# Designing a minibinder for an actinomycete translation initiation inhibitor

The target is a translation initiation inhibitor from Actinomycetes: MITYQDAPLPKFGNYSTLGFGGPGEIVVVAGQMGANADGEFPTSDGAEQVKATYDNIGIALAAAGLGFEHVVGFRTLLVGREMIPEFMKGRLDKFAEIYPSGVYPPNTIMIISGLVEEAARVEIEALAVRPAAS

The starting minibinder: GANFDFMDALFEFRAEGKITRNSFADNALEFAPQFADYIKDEDLREEYKALMADAAEARFKDEFDDPEIFEEFLEEFEELYERIKN

Co-folded model of the target and the binder:
């Protein structure tokens, strides 16, 4: 069962300080972007790309028989500082559905100059754990 | 713009019960440095920074678990936000 805990540290974002998972398999979800099934980016709207990116992470997790409740942490890459409010709006929309408790996994957000796909404005990597059978 | 779009959505989600009190506060605090730089009026910007500093302390101490304390913060924040928008 994945659990989250805060440490006595200043908070600079909406995340838990620690994520715990195990015993079980470590599952790394390669960074996802807001591409559709054909590999195209149908929108340049940052919040919509963010939601599509989380949807793609969900698809990847489901292929392993997992869901967002198995995520111990995210790493988030945003193209330019202007992406920050768009990211937060897209995450707000999506996380109301997938983390209704309001307790979010650990996350790192980095502002970068660009991604390998020029149309991509966000990339998100996830680390999950598939629990061992008891 | 995108800054106001996020802020408007945040207040709407809280009013509709779509996010928890702690999640509302955590989202507001995460955005605070970005939004503070956006506020051009120096007096409003300093007022916003002070409110967010108080909110950060309250959140760190888990004071927003008390609904009366949270609602006082929310009312003050909404009033300040409306002044910033106008």
């Amino acid at each position: 069962m994945i659990t989250y805990q805060d440490a006595p540290l200043p908070k600079f974002g909406n995340y838990s300080t620690l994520g715990f998972g195990g015993p079980g398999e470590i599952v790394v979800v390669a960074g996802q972007m807001g591409a559709n099934a054909d590999g195209e980016f149908p929108t340049s709207d940052g919040a919509e790309q963010v939601k599509a990116t989380y949807d793609n992470i969900g698809i990847a997790l489901a292929a392993a028989g997992l869901g967002f409740e198995h995520v111990v942490g995210f790493r988030t890459l945003l193209v330019g500082r202007e992406m920050i409010p768009e990211f937060m709006k897209g995450r707000l929309d999506k996380f109301a559905e997938i983390y209704p408790s309001g307790v979010y996994p650990p996350n790192t957000i980095m502002i970068i100059s660009g991604l390998v796909e020029e149309a991509a404005r966000v990339e998100i990597e996830a680390l999950a754990v598939r629990p061992a059978a008891s | 713009g995108a800054n106001f779009d996020f802020m408007d959505a945040l207040f709407e989600f809280r009013a509709e019960g779509k996010i928890t009190r702690n999640s509302f506060a955590d989202n507001a605090l995460e955005f605070a440095p970005q939004f503070a730089d956006y506020i051009k009026d120096e007096d409003l910007r300093e007022e916003y920074k002070a409110l967010m500093a108080d909110a950060a302390e309250a959140r760190f101490k888990d004071e927003f678990d008390d609904p009366e304390i949270f609602e006082e913060f929310l009312e003050e924040f909404e009033e300040l936000y409306e002044r910033i928008k106008n």

All structures and changes in binding described here are computed, and none has been confirmed by measurement.

## Along the target's Met88 and Leu92

When the binder gets phenylalanine in place of Leu10 and valine in place of Ile19, the predicted complex is weaker. Both original side chains rest against the target's Leu92. Phe10 still does, but the shorter Val19 only grazes it, and the binder's Ser23 loses its hydrogen bond to the target's Tyr104. The starting sequence remains the working design.

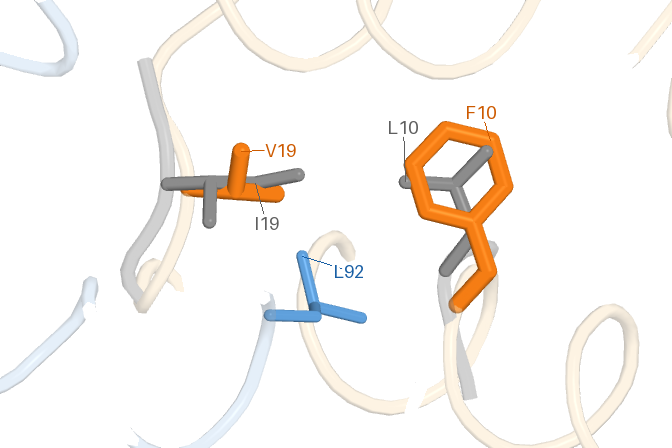
Phenylalanine in place of Leu10 and valine in place of Ile19 beside Leu92, with old side chains gray, new ones orange and target residues blue. Throughout, dashed lines are the polar contacts of just the one model drawn; the text counts only contacts that most of the models share.

With aspartate in place of Phe6, glutamine in place of Asn27 and threonine in place of Gln34, predicted engagement of the target wanes sharply. No reliable bound structure emerges. Asn27 and Gln34 only brush the target, whereas Phe6 lies against its Met88 and Lys89, so trading that greasy ring for a charge is a plausible cause.

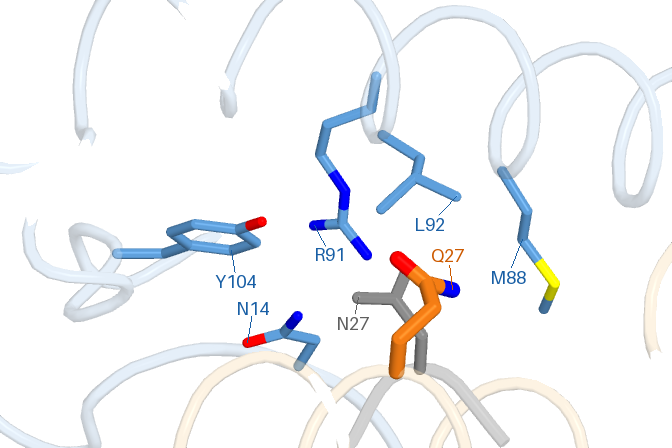
Glutamine in place of Asn27, with the target's Asn14, Met88, Arg91, Leu92 and Tyr104.

Set against the working design, a variant with tyrosine in place of Ser23 and leucine in place of Phe60 has far inferior predicted binding. Tyr23 touches the target's Asn14, Leu92 and Tyr104 but gives up serine's hydrogen bond, while Leu60 loses the contact with the target's Pro8. The tyrosine ring may be too bulky here.

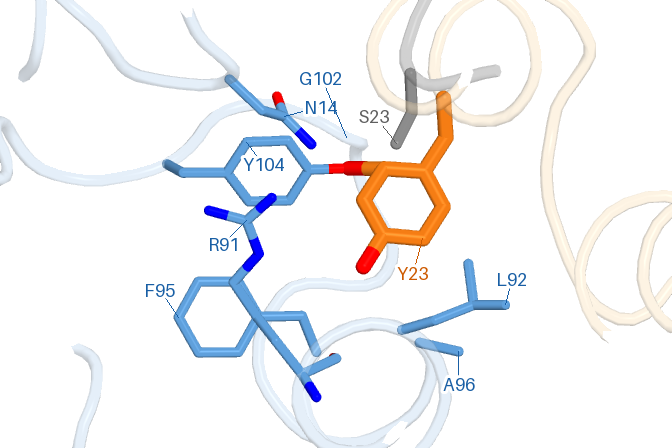
Tyrosine in place of Ser23, with target residues including Asn14, Leu92, Gly102 and Tyr104.

Predicted affinity turns out much lower with glutamine in place of Asp5, tryptophan in place of Lys18 and proline in place of Glu30. The binder cannot be placed with confidence. Asp5 touches the target's Lys89 and Lys18 skims its Ala96, but Glu30 has more to lose: a salt bridge to the target's Arg91 and a hydrogen bond to the backbone of its Asn14. Proline can supply neither and tends to break helices.

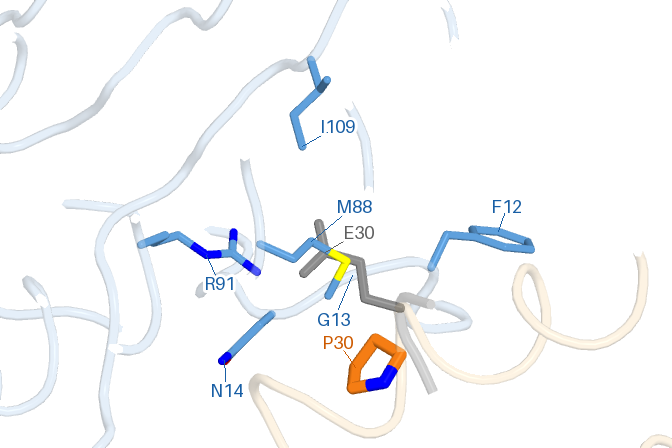
Proline in place of Glu30, laid onto the earlier design's pose near the target's Gly13, Asn14, Met88 and Arg91.

The model says that tyrosine in place of Ala9 and arginine in place of Leu10 greatly weaken the interface. Again there is no dependable complex. The original residues sit against the target's Lys89 and Leu92, respectively, where added bulk or a charge against leucine could be costly. The working design is still the starting sequence.

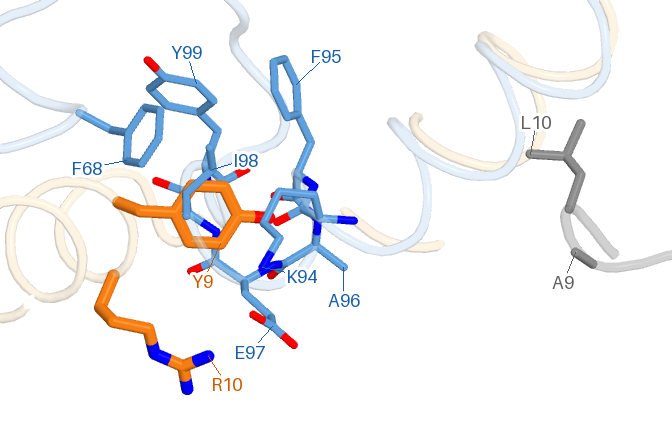
Tyrosine in place of Ala9 and arginine in place of Leu10, laid onto the earlier design's pose, with the target's Phe68 and Lys94 through Tyr99.

## Around the target's Asn14 and Arg91

When histidine is introduced in place of Phe13, asparagine in place of Ser23 and aspartate in place of Asn27, the predicted complex is tighter. His13 keeps the contact with the target's Leu92, lets go of Ala96 and hydrogen-bonds to Asp93. Asn23 swaps the hydrogen bond to the target's Tyr104 for bonds to Asn14 and the Gly102 backbone. Where Asn27 was marginal, Asp27 forms a salt bridge with the target's Arg91 and a hydrogen bond to Asn14. Better pairing of polar groups probably helps, and all three mutations enter the working design.

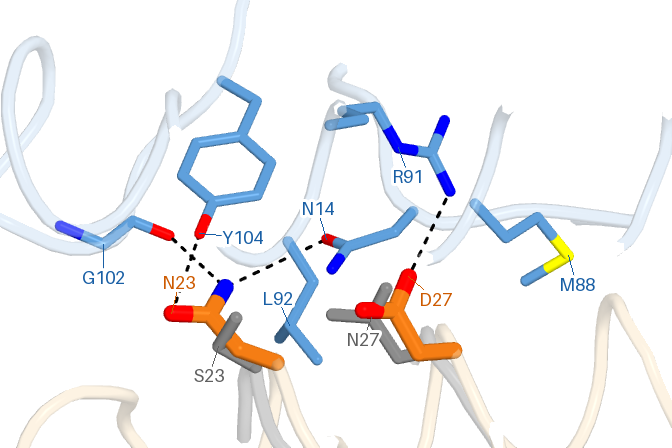
Aspartate in place of Asn27 and asparagine in place of Ser23, with the target's Asn14, Met88, Arg91, Gly102 and Tyr104.

Predicted engagement wanes for the variant with glutamine in place of Asp5, methionine in place of Leu10 and aspartate in place of Glu30. Gln5 still meets the target's Lys89, but Met10 hardly reaches Leu92. Asp30 keeps the negative charge yet loses the bonds to the target's Arg91 and Asn14, presumably because it is one carbon shorter. The variant is dropped.

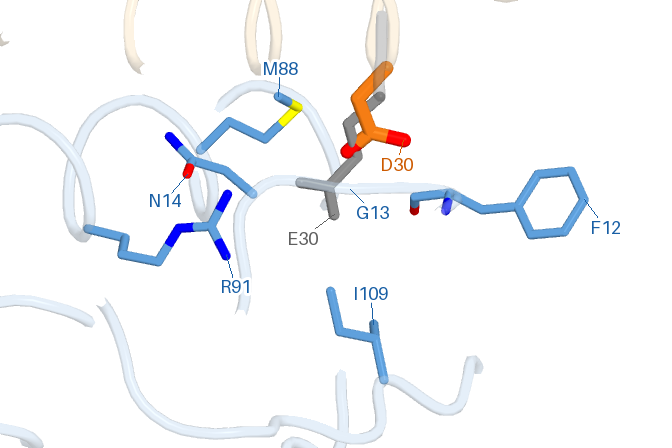
Aspartate in place of Glu30, with the target's Phe12, Gly13, Asn14, Met88 and Arg91.

## From the target's Pro85 across to its loops

A variant with leucine in place of Met7 and tyrosine in place of Gln34 shows predicted binding superior to the working design's. Neither residue at position 7 makes lasting contact with the target. Gln34 touches only the target's Ile84, while Tyr34 spreads across Arg81, Ile84 and Pro85, a surface that likely suits a flat ring. The binder's Asp26 also gains a salt bridge to the target's Lys11. Both mutations are kept.

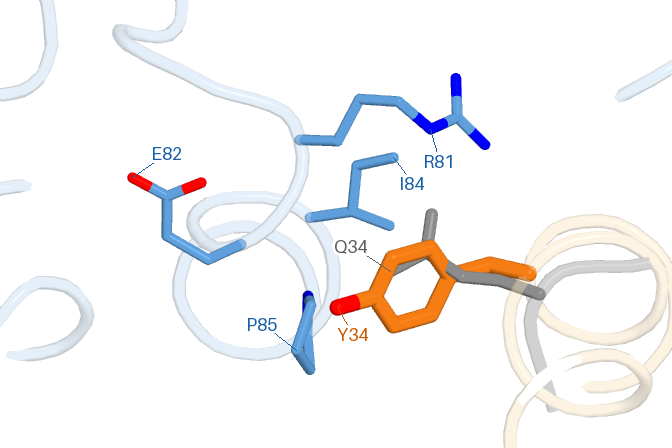
Tyrosine in place of Gln34, with the target's Arg81, Glu82, Ile84 and Pro85.

With arginine in place of His13, serine in place of Asn23 and lysine in place of Glu30, predicted affinity is much lower. Arg13 makes a salt bridge with the target's Asp93, and Ser23 retains the hydrogen bonds to Asn14 and Gly102. Lys30, however, loses glutamate's bonds and brings a positive charge near the target's Arg91, which probably outweighs the new salt bridge. The working design stands.

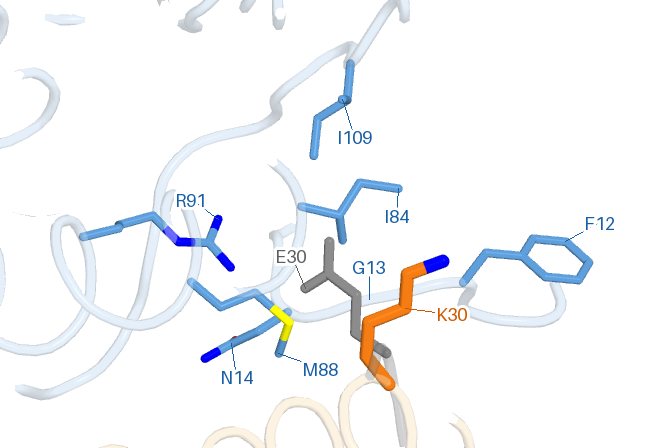
Lysine in place of Glu30, with target residues including Gly13, Asn14, Met88 and Arg91.

According to the model, asparagine in place of Gly1, lysine in place of Glu16 and alanine in place of Asn23 strengthen the interface. Positions 1 and 16 have no stable contact with the target before or after. Ala23 gives up asparagine's side-chain hydrogen bonds but keeps a backbone bond to the target's Asn14 and still touches Gly102. The contacts do not explain the gain, although alanine does favor helices. All three mutations are carried forward.

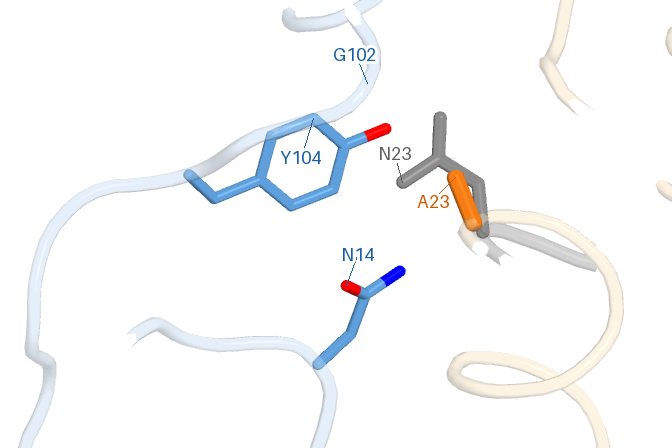
Alanine in place of Asn23, with the target's Asn14, Gly102 and Tyr104.

## The two ends of the target's helix

When phenylalanine goes in place of His13 and glutamine in place of Tyr34, the modelled complex is weaker. Both restore starting residues. Phe13 regains the target's Ala96 but cannot hydrogen-bond to Asp93, and Gln34 merely skims Arg81, Ile84 and Pro85. Either loss could be responsible, so His13 and Tyr34 both stay.

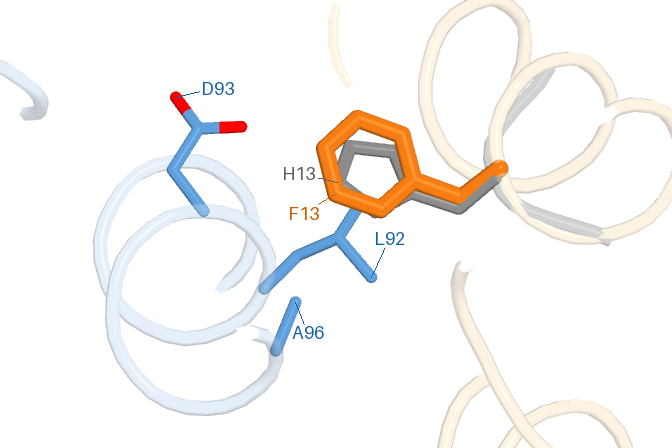
Phenylalanine in place of His13, with the target's Leu92, Asp93 and Ala96.

Predicted engagement persists about unchanged with asparagine in place of Asp5 and phenylalanine in place of Tyr34. Asn5 still lies against the target's Lys89, and Phe34 covers the same residues as tyrosine. This suggests that the ring matters more than its hydroxyl, and that position 5 can do without a charge. The working design is retained.

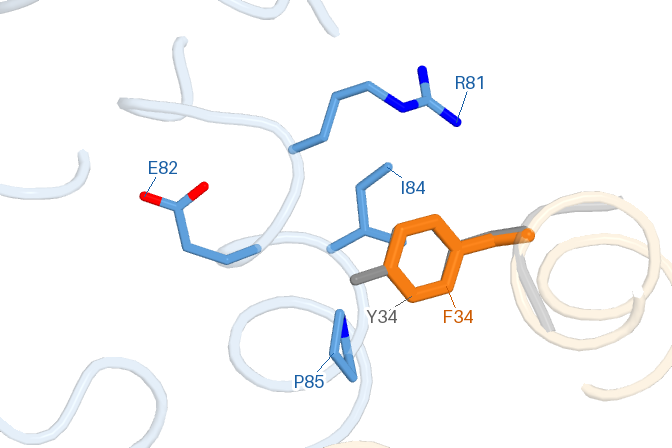
Phenylalanine in place of Tyr34, with the target's Arg81, Glu82, Ile84 and Pro85.

## The binder's second helix and its neighbors

Compared with the working design, a variant with leucine in place of Ala23, glutamate in place of Asp26 and arginine in place of Glu30 is predicted to bind far less well. Leu23 adds contacts with the target's Asn14 and Tyr104, and Glu26 touches Asn14 as aspartate does. Arg30 finds a hydrogen bond to the target's Phe12 backbone but forfeits those to Asn14 and the salt bridge to Arg91. Charge reversal is again a likely culprit.

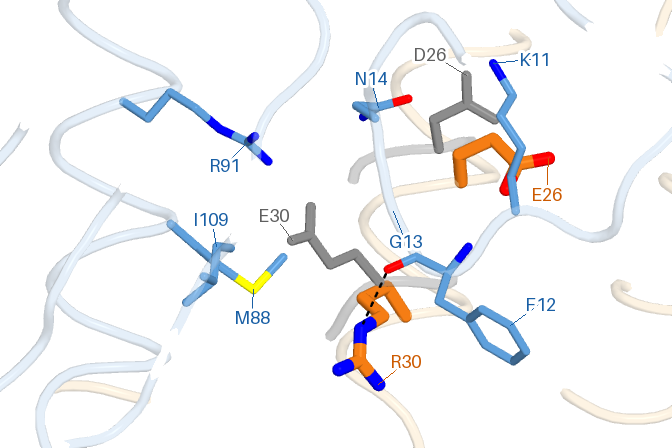
Arginine in place of Glu30 and glutamate in place of Asp26, with the target's Lys11, Phe12, Asn14 and Arg91.

Computed affinity turns out much lower with lysine in place of Phe6, asparagine in place of Asp26 and leucine in place of Glu30. No trustworthy complex is found. The variant removes the ring lying on the target's Pro85, Met88 and Lys89, neutralizes an acid beside its Asn14 and takes a partner from its Arg91, so the blame may be shared.

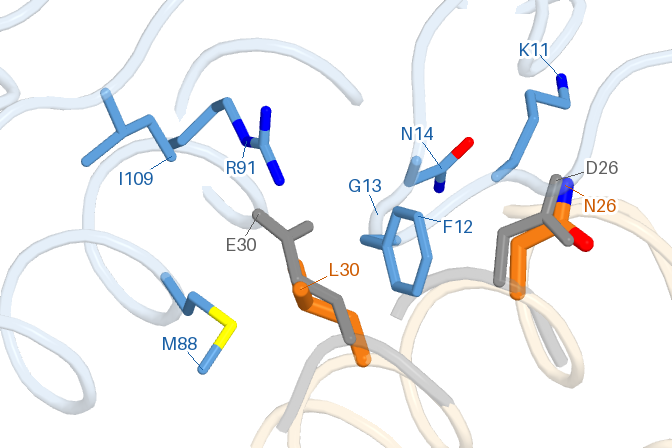
Leucine in place of Glu30 and asparagine in place of Asp26, with the target's Lys11, Asn14, Met88 and Arg91.

The model finds that tyrosine in place of Glu30 and methionine in place of Phe31 greatly weaken the interface. Met31 touches the target's Ile84, Pro85 and Met88, just as phenylalanine does. Tyr30 lies against the target's Phe12, Gly13 and Met88 without bonding to Asn14 or Arg91, so packing apparently cannot replace the acid.

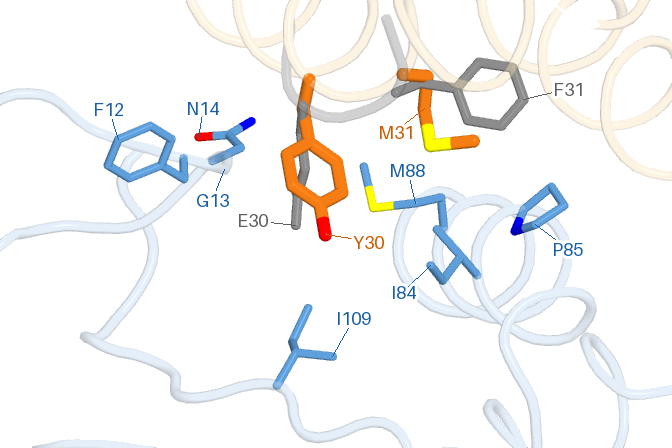
Tyrosine in place of Glu30 and methionine in place of Phe31, with the target's Phe12, Gly13, Ile84, Pro85 and Met88.

When arginine is introduced in place of Leu10, valine in place of Ala23 and alanine in place of Glu30, the predicted complex is far weaker. Its structure is too uncertain to read. Arginine would put a charge by the target's Leu92, valine suits helices less than alanine does, and Ala30 cannot pair with the target's Arg91. The working design stays as it is.

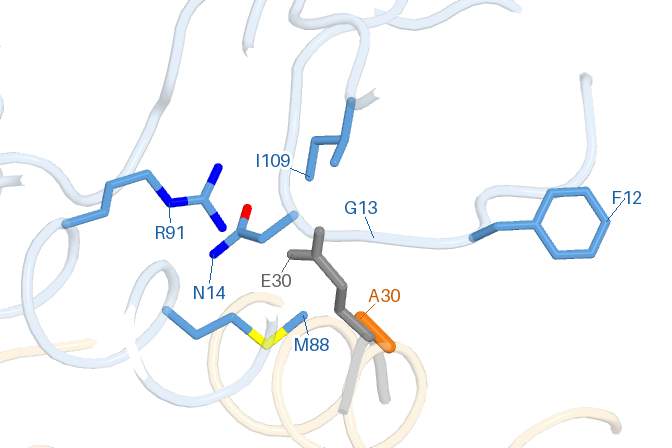
Alanine in place of Glu30, with target residues including Gly13, Asn14, Met88 and Arg91.

## What this target wants

The best design overall carries Asn1, Leu7, His13, Lys16, Ala23, Asp27 and Tyr34. It has a confidently modelled interface and is predicted to bind far better than the start.

Its sequence: NANFDFLDALFEHRAKGKITRNAFADDALEFAPYFADYIKDEDLREEYKALMADAAEARFKDEFDDPEIFEEFLEEFEELYERIKN

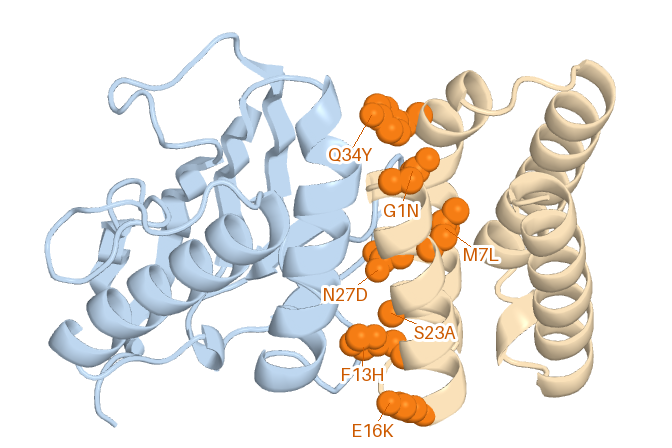
The whole final complex, with the target pale blue, the binder pale orange and side chains that differ from the start as orange spheres.

The predictions favor a pair of binder acids, Asp27 and Glu30, bonded to the target's Arg91 and Asn14. Position 30 appears to need glutamate's length as well as its charge: every variant replacing it fares worse, though each carries other mutations too.

Around this polar center, they favor hydrophobic side chains on the target's helix: Phe6 and Phe31 over Pro85 and Met88, Leu10 against Leu92, and tyrosine or phenylalanine at 34 across Arg81, Ile84 and Pro85. The binder's His13 offers both packing against the target's Leu92 and a hydrogen bond to its Asp93, while position 23 does well with alanine or asparagine.

The predictions argue against charges at binder positions 6 and 10, bulky or branched hydrophobic residues at 23, and any replacement of Glu30, including a positive charge facing the target's Arg91.